# Varying an antibody against a CENP-V/GFA domain protein

The target is a CENP-V/GFA domain-containing protein from Actinomycetota, possibly a single domain of a larger chain. Its site combines hydrophobic and charged side chains on strands with neighbouring helices and an acidic loop.

Target sequence: MSSPVSLPLTGGCGCGAVRFELDAPPQIAVYCHCTRCRRRSGTNAGASARVDPATFRLVAGEEHLRAWQAEGGLEKVFCGSCGSGVLARRGDDGAVMVVRMGAFDGDPGVRPSAHQYTNYAAVWQPIPDDGLPRYPERMPS

Starting antibody Fv: VH: QITLKESGPTLVKPTQTLTLTCTVSGFSLSFLNVNWIRQPPGKALEWLGVIRTNGPPKYNAAFMSRLTITKDNSKNQVVLTMNNMDPVDTATYYCARGGFGVKGLVFLYWGQGTLVTVSS VL: DIQMTQSPSSLSASVGDRVTITCKASQDIDSYLAWYQQKPGKAPKLLIYDSNKRLTGVPDRFSGSGYGTDFTFTISSLQPEDIATYFCQQAEEYPLTFGQGTKLEIK

Here is the predicted structure of the unmutated complex.
Amino acid sequence: MSSPVSLPLTGGCGCGAVRFELDAPPQIAVYCHCTRCRRRSGTNAGASARVDPATFRLVAGEEHLRAWQAEGGLEKVFCGSCGSGVLARRGDDGAVMVVRMGAFDGDPGVRPSAHQYTNYAAVWQPIPDDGLPRYPERMPS
Amino acid sequence: QITLKESGPTLVKPTQTLTLTCTVSGFSLSFLNVNWIRQPPGKALEWLGVIRTNGPPKYNAAFMSRLTITKDNSKNQVVLTMNNMDPVDTATYYCARGGFGVKGLVFLYWGQGTLVTVSS
Amino acid sequence: DIQMTQSPSSLSASVGDRVTITCKASQDIDSYLAWYQQKPGKAPKLLIYDSNKRLTGVPDRFSGSGYGTDFTFTISSLQPEDIATYFCQQAEEYPLTFGQGTKLEIK
Repeated sequence: MSSPVSLPLTGGCGCGAVRFELDAPPQIAVYCHCTRCRRRSGTNAGASARVDPATFRLVAGEEHLRAWQAEGGLEKVFCGSCGSGVLARRGDDGAVMVVRMGAFDGDPGVRPSAHQYTNYAAVWQPIPDDGLPRYPERMPS
Repeated sequence: QITLKESGPTLVKPTQTLTLTCTVSGFSLSFLNVNWIRQPPGKALEWLGVIRTNGPPKYNAAFMSRLTITKDNSKNQVVLTMNNMDPVDTATYYCARGGFGVKGLVFLYWGQGTLVTVSS
Repeated sequence: DIQMTQSPSSLSASVGDRVTITCKASQDIDSYLAWYQQKPGKAPKLLIYDSNKRLTGVPDRFSGSGYGTDFTFTISSLQPEDIATYFCQQAEEYPLTFGQGTKLEIK
């Protein structure tokens, strides 16, 4: 079975105010253990998926969305009503580059393929012995 | 509902300054960019500039010397100011916005447009 | 600045006809090409973005194709409500630029 997931993929924030659809599975997903990802997610690592911006569609809740931008990088977009992290966008045209794995309603059809920035991993949660590559810094392109 | 509405219509004499206000509803100016675009009668659309959520405005170089775009997030207003108006600047002026998550610098939501006439 | 040259400038066709409009960019814009419909006295309406992506609610008879510099907009079976002027727009870089439009009329 080459594609077990039903399209479009759906997702949103915890309170249900923000809803999105994705017309194709994400391209690649990773676990990121950098300090910014840990603080943004409130846990030991962020799990995020790169998407083709042309496949993304916001269905509801634009008025609830807020953005935060750290030095450099994409704008981090979250629900202002419930705080859920949802996606990251490019600043110029607002293209959605990344969707948080936890924001999907069901199985997005991809799995994180690596751990990156493991030098900064939380000391309170060892990275599991899951067979995935570990990169001390950014995963090579 | 997402709406944009330009002030006007406006009659301006040559050399005077045009001021247009775009009032927005259904979205935040702190989250989405707003553009100004004009259309002279019977002619192509001309992009004038964009006020961005983060970063300075960008302007079309053809208008940059006399064009200023500002905004007030709390009032949901974007203001276009264009100095030294000339009869060739007679056009319908639009404010417009892209769609969130729509790839490319495109315009999904438009105001109804406002006619600016420049004549003596 | 990227110049957009649109052809033809006007077009007359019968209901049910296939209509084709072309747009050429003065430099490579990948797939960053949009098509708009504009009826008299109204603001433009976005139909197609990213060369071939139909906006939700746009009928299937509207389609776009092309990559690089040469782009095509097609109405597969012209309907009476399709009378309008159609514009292309390059959406890749500032300043954003538009084609001069194609005025479409019913015979």

All structures and binding outcomes here are computed, not measured. Numbering runs sequentially along each chain shown. Each trial mutates the best sequence so far, called the working design, and is compared with it.

## The heavy-chain loops

Trial 1 makes heavy-chain Gly26→Lys/Val102→Phe. The glycine, in CDR-H1, grazes target Glu62, and the valine, in CDR-H3, grazes target Asp93. Predicted affinity goes up, and both mutations are kept. Lys26 still only skims Glu62, while Phe102 brushes target Asp93 and Ala95. Such faint contacts do not explain the gain.

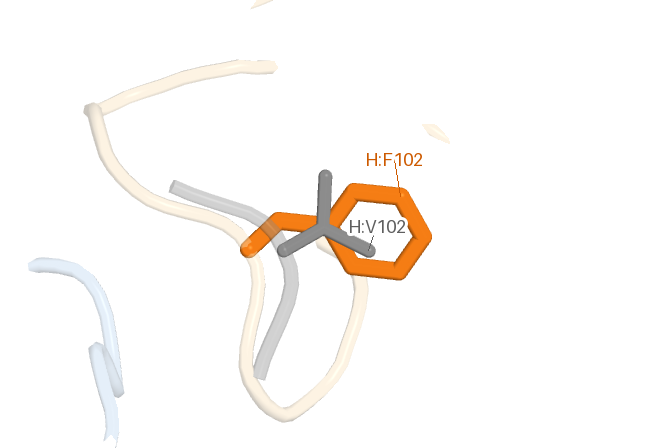
Heavy-chain Val102→Phe, with the old side chain gray and the new one orange; target residues, blue in close-ups, are too distant to appear here. Here and below, any dashes link polar atoms that lie close in one sampled model; the description keeps to bonds found in a majority of the models.

Trial 2 tests heavy-chain Asn33→Arg/Leu105→Tyr. Asn33 hydrogen-bonds to the backbone of target Asp92, and Leu105 rests against target Asp92 and Asp93. Swapped in, the pair leaves modelled binding about the same, so the working design stands. Arg33 bonds to the backbone of target Gly91 and Asp92, and Tyr105 packs as leucine did. Heavy-chain Arg52, however, loses its salt bridge to Asp92, so gains and losses may cancel.

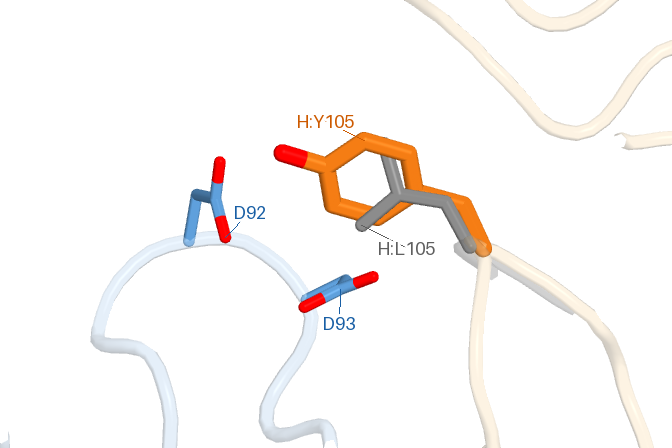
Heavy-chain Leu105→Tyr beside target Asp92 and Asp93.

Trial 3 introduces heavy-chain Thr53→Arg/Leu105→Phe. Thr53, in CDR-H2, scarcely reaches target Glu75 and Arg89, while Leu105 lies on the two target aspartates. This sequence is predicted to bind more tightly and becomes the working design. Arg53 forms a salt bridge with Glu75, hydrogen-bonds to the backbone of target Gly91, and lies against Arg89 despite their like charges. Phe105 keeps the old contacts, making arginine's reach the likelier cause, though neither mutation is tested alone.

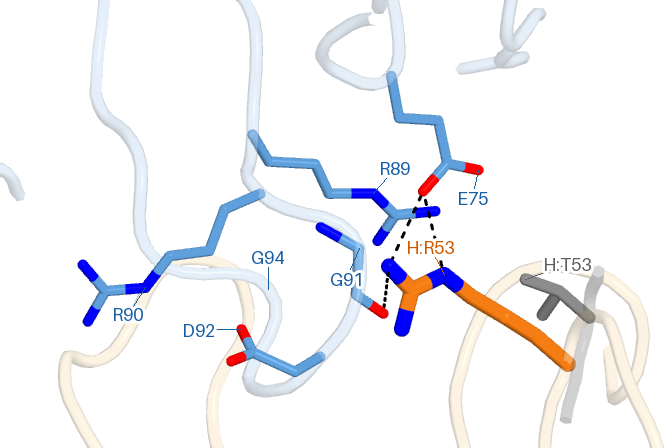
Heavy-chain Thr53→Arg with target Glu75, Arg89 and Gly91.

## Around the basic side chains of CDR-H2 and CDR-H3

Trial 4 makes heavy-chain Phe102→Val/Lys103→Gly. Phe102 skims target Asp93, Gly94 and Ala95, and Lys103 lightly meets target Pro53, Arg90, Asp93 and Ala95. Computed affinity drops sharply, and the pair is discarded. No reliable binding pose emerges, so contacts cannot explain the loss; one possibility is that glycine makes the loop too flexible.

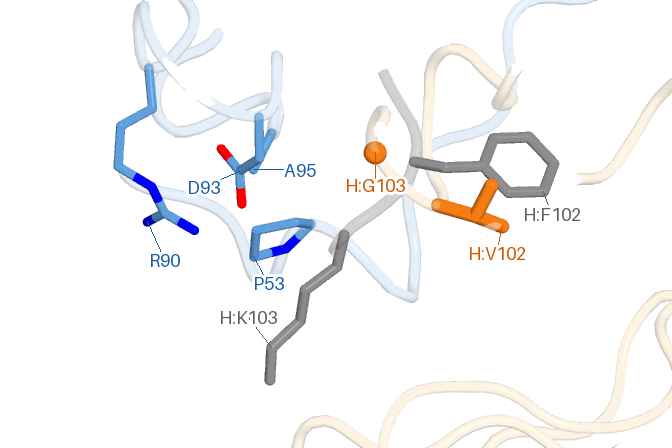
Heavy-chain Phe102→Val/Lys103→Gly with target Pro53, Arg90, Asp93 and Ala95.

Trial 5 tests heavy-chain Arg97→Asn/Phe105→His. Arg97 forms a salt bridge with target Glu62, and Phe105 covers target Asp92 and Asp93. Placed in the working design, these mutations severely impair predicted binding and are dropped. His105 retains the packing, but Asn97 makes no lasting contact. Loss of the charge pair probably matters, since asparagine is both short and neutral.

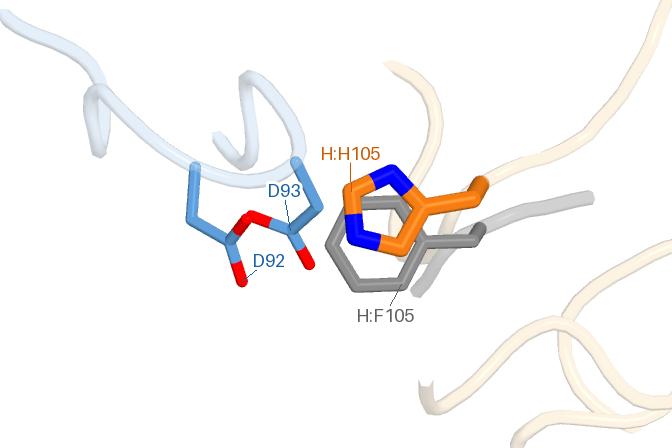
Heavy-chain Phe105→His beside target Asp92 and Asp93.

Trial 6 combines heavy-chain Arg53→Glu/light-chain Thr56→Phe. Arg53 engages target Glu75, Arg89 and Gly91, whereas Thr56, in CDR-L2, just reaches target Arg57. The resulting sequence is expected to bind far more loosely and is set aside. It cannot be placed on the target with confidence. A plausible reason is that glutamate turns attraction to Glu75 into repulsion, although the phenylalanine may contribute.

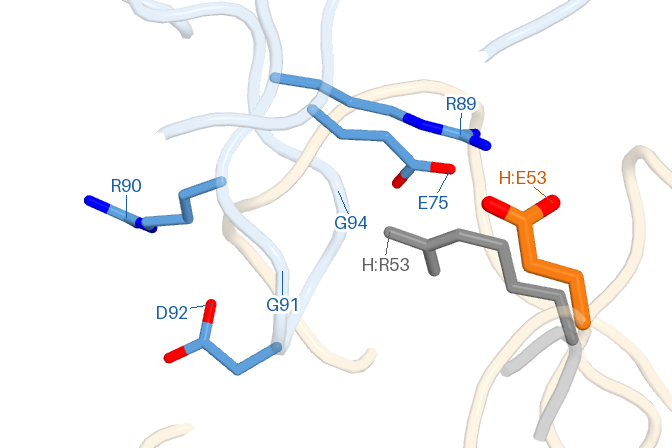
Heavy-chain Arg53→Glu, laid onto the earlier design's pose, near target Glu75, Arg89 and Gly91.

## Along CDR-H3 and CDR-H1

Trial 7 makes heavy-chain Gly101→Ser/Gly104→Arg. The backbone of Gly101 hydrogen-bonds to that of target Val96, and the backbone of Gly104 bonds to target Asp93. Predicted affinity falls steeply, so the glycines stay. Both new residues still bond to those partners, and Ser101 also packs against target Phe56 and Val96. Yet hydrogen bonds vanish between heavy-chain Asn54 and target Glu75, and between light-chain Tyr32 and target Arg90. Added side chains may disturb the fit nearby.

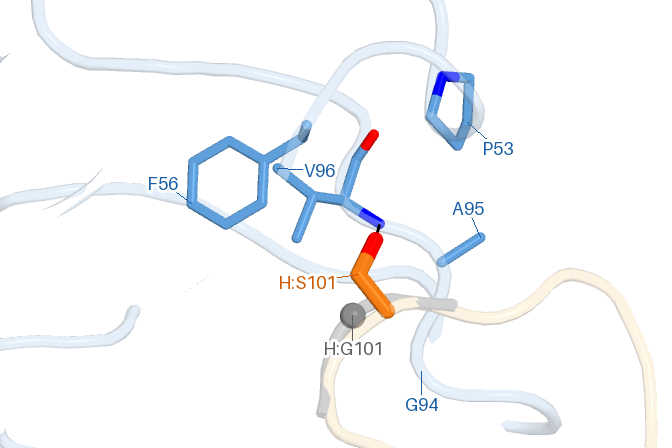
Heavy-chain Gly101→Ser with target Phe56, Gly94, Ala95 and Val96.

Trial 8 tests heavy-chain Gly104→Lys/Phe105→Asn, at the residues that respectively bond to target Asp93 and lie across target Asp92 and Asp93. The swap greatly weakens modelled binding and is not retained. Lys104 gains a salt bridge to Asp93, but Asn105 loses steady contact, and hydrogen bonds to target Glu75, Arg90 and Val96 disappear. A new charge pair apparently cannot repay the lost packing and altered fit.

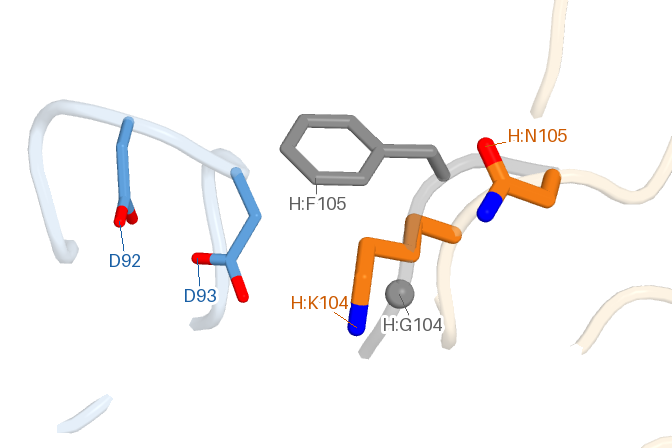
Heavy-chain Gly104→Lys/Phe105→Asn beside target Asp92 and Asp93.

Trial 9 introduces heavy-chain Phe27→Asn/Phe102→Asn. The rings only brush the target, Phe27 at Glu62 and Phe102 at Asp93 through Ala95. This sequence is predicted to bind much less tightly and is rejected. The antibody shifts, with Asn27 against target Glu63 and Asn102 near target Pro53 and Ala54, and both heavy-chain Gly101 and Gly104 lose their backbone bonds. One or both rings may support loop shape despite making little target contact.

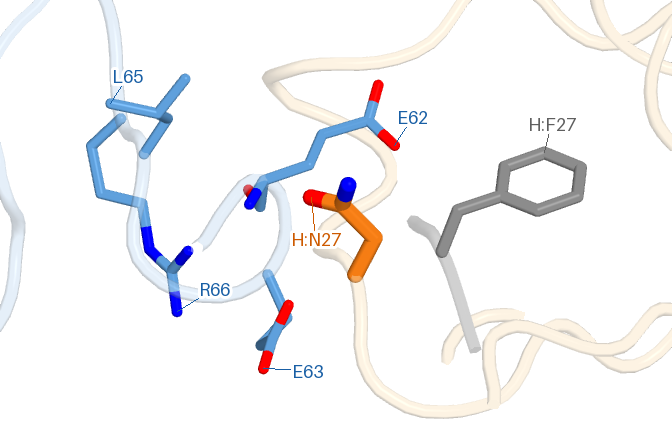
Heavy-chain Phe27→Asn with target Glu62, Glu63, Leu65 and Arg66.

## The hydrophobic patch and its rim

Trial 10 makes heavy-chain Arg53→Thr/Phe100→Leu. Arg53 pairs with target Glu75, and Phe100 nestles among target Phe56, Leu58, Leu65, Leu87 and Arg89. Computed affinity is far lower, leaving the working design unchanged. Thr53 cannot form the salt bridge, and Leu100 gives up Leu65 while picking up target Val96. Both the missing charge and poorer filling of the patch could contribute.

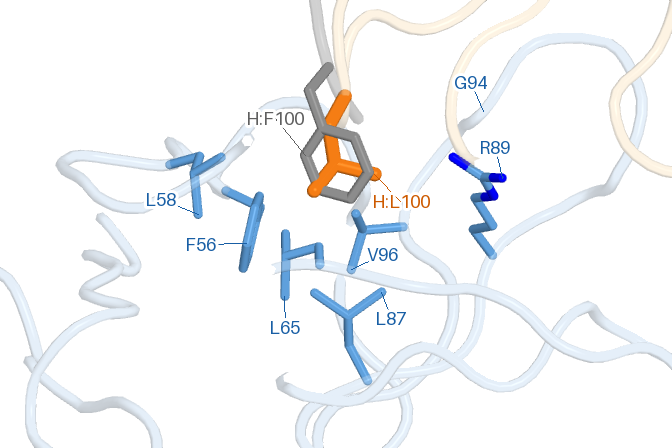
Heavy-chain Phe100→Leu among target Phe56, Leu58, Leu65, Leu87 and Val96.

Trial 11 tests heavy-chain Phe31→Asp/Phe100→Tyr. Phe100 occupies the patch, while Phe31 lies against target Leu65, Arg66, Ala67, Val77 and Arg89, bonding to the last through its backbone. Together the mutations sharply reduce predicted binding, and neither is kept. The modelled pose is uncertain, but burying a carboxylate or hydroxyl among nonpolar side chains is likely to be costly.

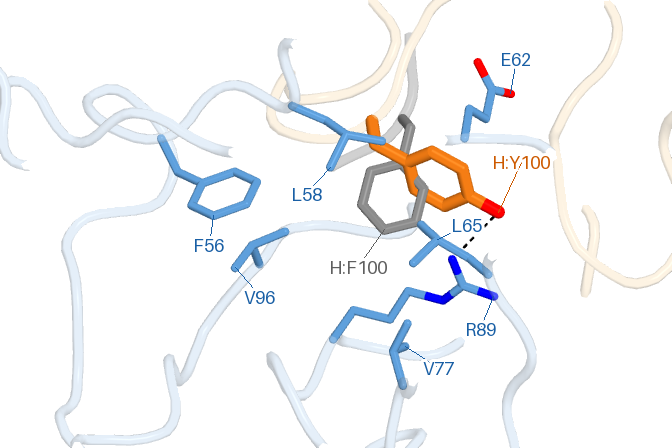
Heavy-chain Phe100→Tyr among target Phe56, Leu58, Glu62, Leu65 and Arg89.

Trial 12 introduces heavy-chain Arg97→Trp/Phe105→Tyr, replacing the partner of target Glu62 and the ring over the acidic loop. The sequence is expected to bind far more weakly and is discarded. It yields no dependable pose. Because Tyr105 appears tolerated in trial 2, suspicion falls on the bulky tryptophan, which cannot supply the salt bridge.

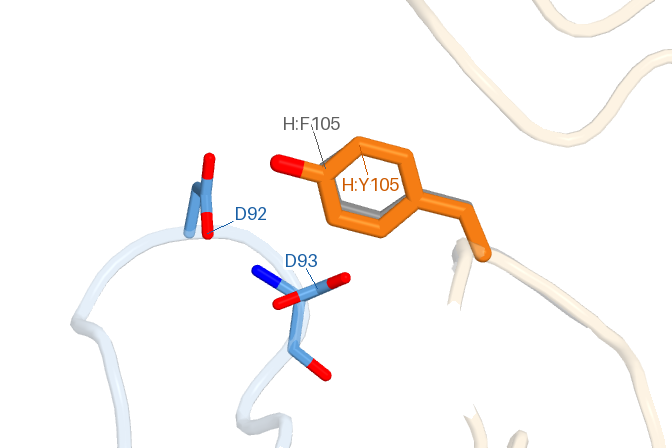
Heavy-chain Phe105→Tyr, laid onto the earlier design's pose, beside target Asp92 and Asp93.

## The light-chain edge

Trial 13 combines heavy-chain Phe105→Leu/light-chain Tyr49→Phe. Phe105 rests on target Asp92 and Asp93, and Tyr49, a framework residue, grazes target Ala54. Predicted affinity rises, and both mutations enter the working design. Leu105 keeps the packing, Phe49 has no persistent contact, and heavy-chain Lys103 settles against Ala54, though heavy-chain Gly101 loses its bond to target Val96. Subtle repacking may help, but the contacts give no clear explanation.

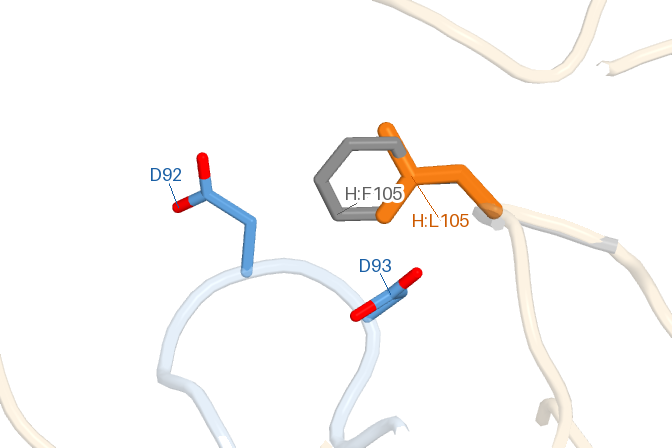
Heavy-chain Phe105→Leu beside target Asp92 and Asp93.

Trial 14 makes light-chain Tyr32→His/Thr56→Lys. Tyr32, in CDR-L1, hydrogen-bonds to target Arg90, and Thr56 skims target Arg57. Swapped in, the pair strongly impairs modelled binding and is dropped. The shorter His32 loses the bond, and Lys56 brings a positive charge close to Arg57. Either could account for the decline.

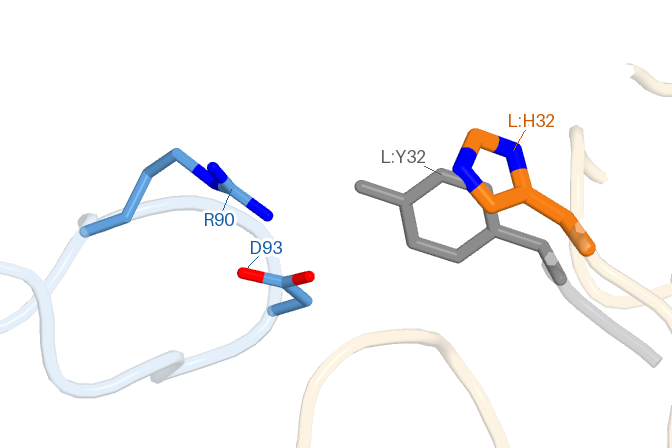
Light-chain Tyr32→His with target Arg90 and Asp93.

## The whole interface

The best design comes from trial 13 and is predicted to bind far better than the start, with a confidently modelled interface. It carries heavy-chain Gly26→Lys/Thr53→Arg/Val102→Phe and light-chain Tyr49→Phe.

Final sequence: VH: QITLKESGPTLVKPTQTLTLTCTVSKFSLSFLNVNWIRQPPGKALEWLGVIRRNGPPKYNAAFMSRLTITKDNSKNQVVLTMNNMDPVDTATYYCARGGFGFKGLVFLYWGQGTLVTVSS VL: DIQMTQSPSSLSASVGDRVTITCKASQDIDSYLAWYQQKPGKAPKLLIFDSNKRLTGVPDRFSGSGYGTDFTFTISSLQPEDIATYFCQQAEEYPLTFGQGTKLEIK

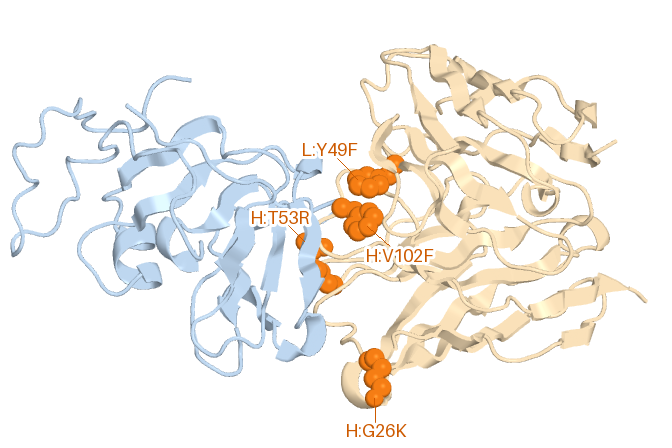
The final complex, with the target pale blue, the antibody pale orange and side chains that differ from the start as orange spheres.

The predictions favor phenylalanines at heavy-chain 31 and 100 to cover the hydrophobic patch, with arginines at heavy-chain 53 and 97 to pair with target Glu75 and Glu62. Hydrogen bonds from heavy-chain Asn54 to target Glu75 and from light-chain Tyr32 to target Arg90 line the rim. Within CDR-H3, they favor glycines at 101 and 104, Phe102, Lys103, and leucine or phenylalanine at 105 against the acidic loop.

Because mutations come in pairs, these individual preferences remain inferences. On that basis, avoid polar groups in the hydrophobic patch, loss of either arginine's charge, added bulk at the CDR-H3 glycines, and positive charge beside target Arg57.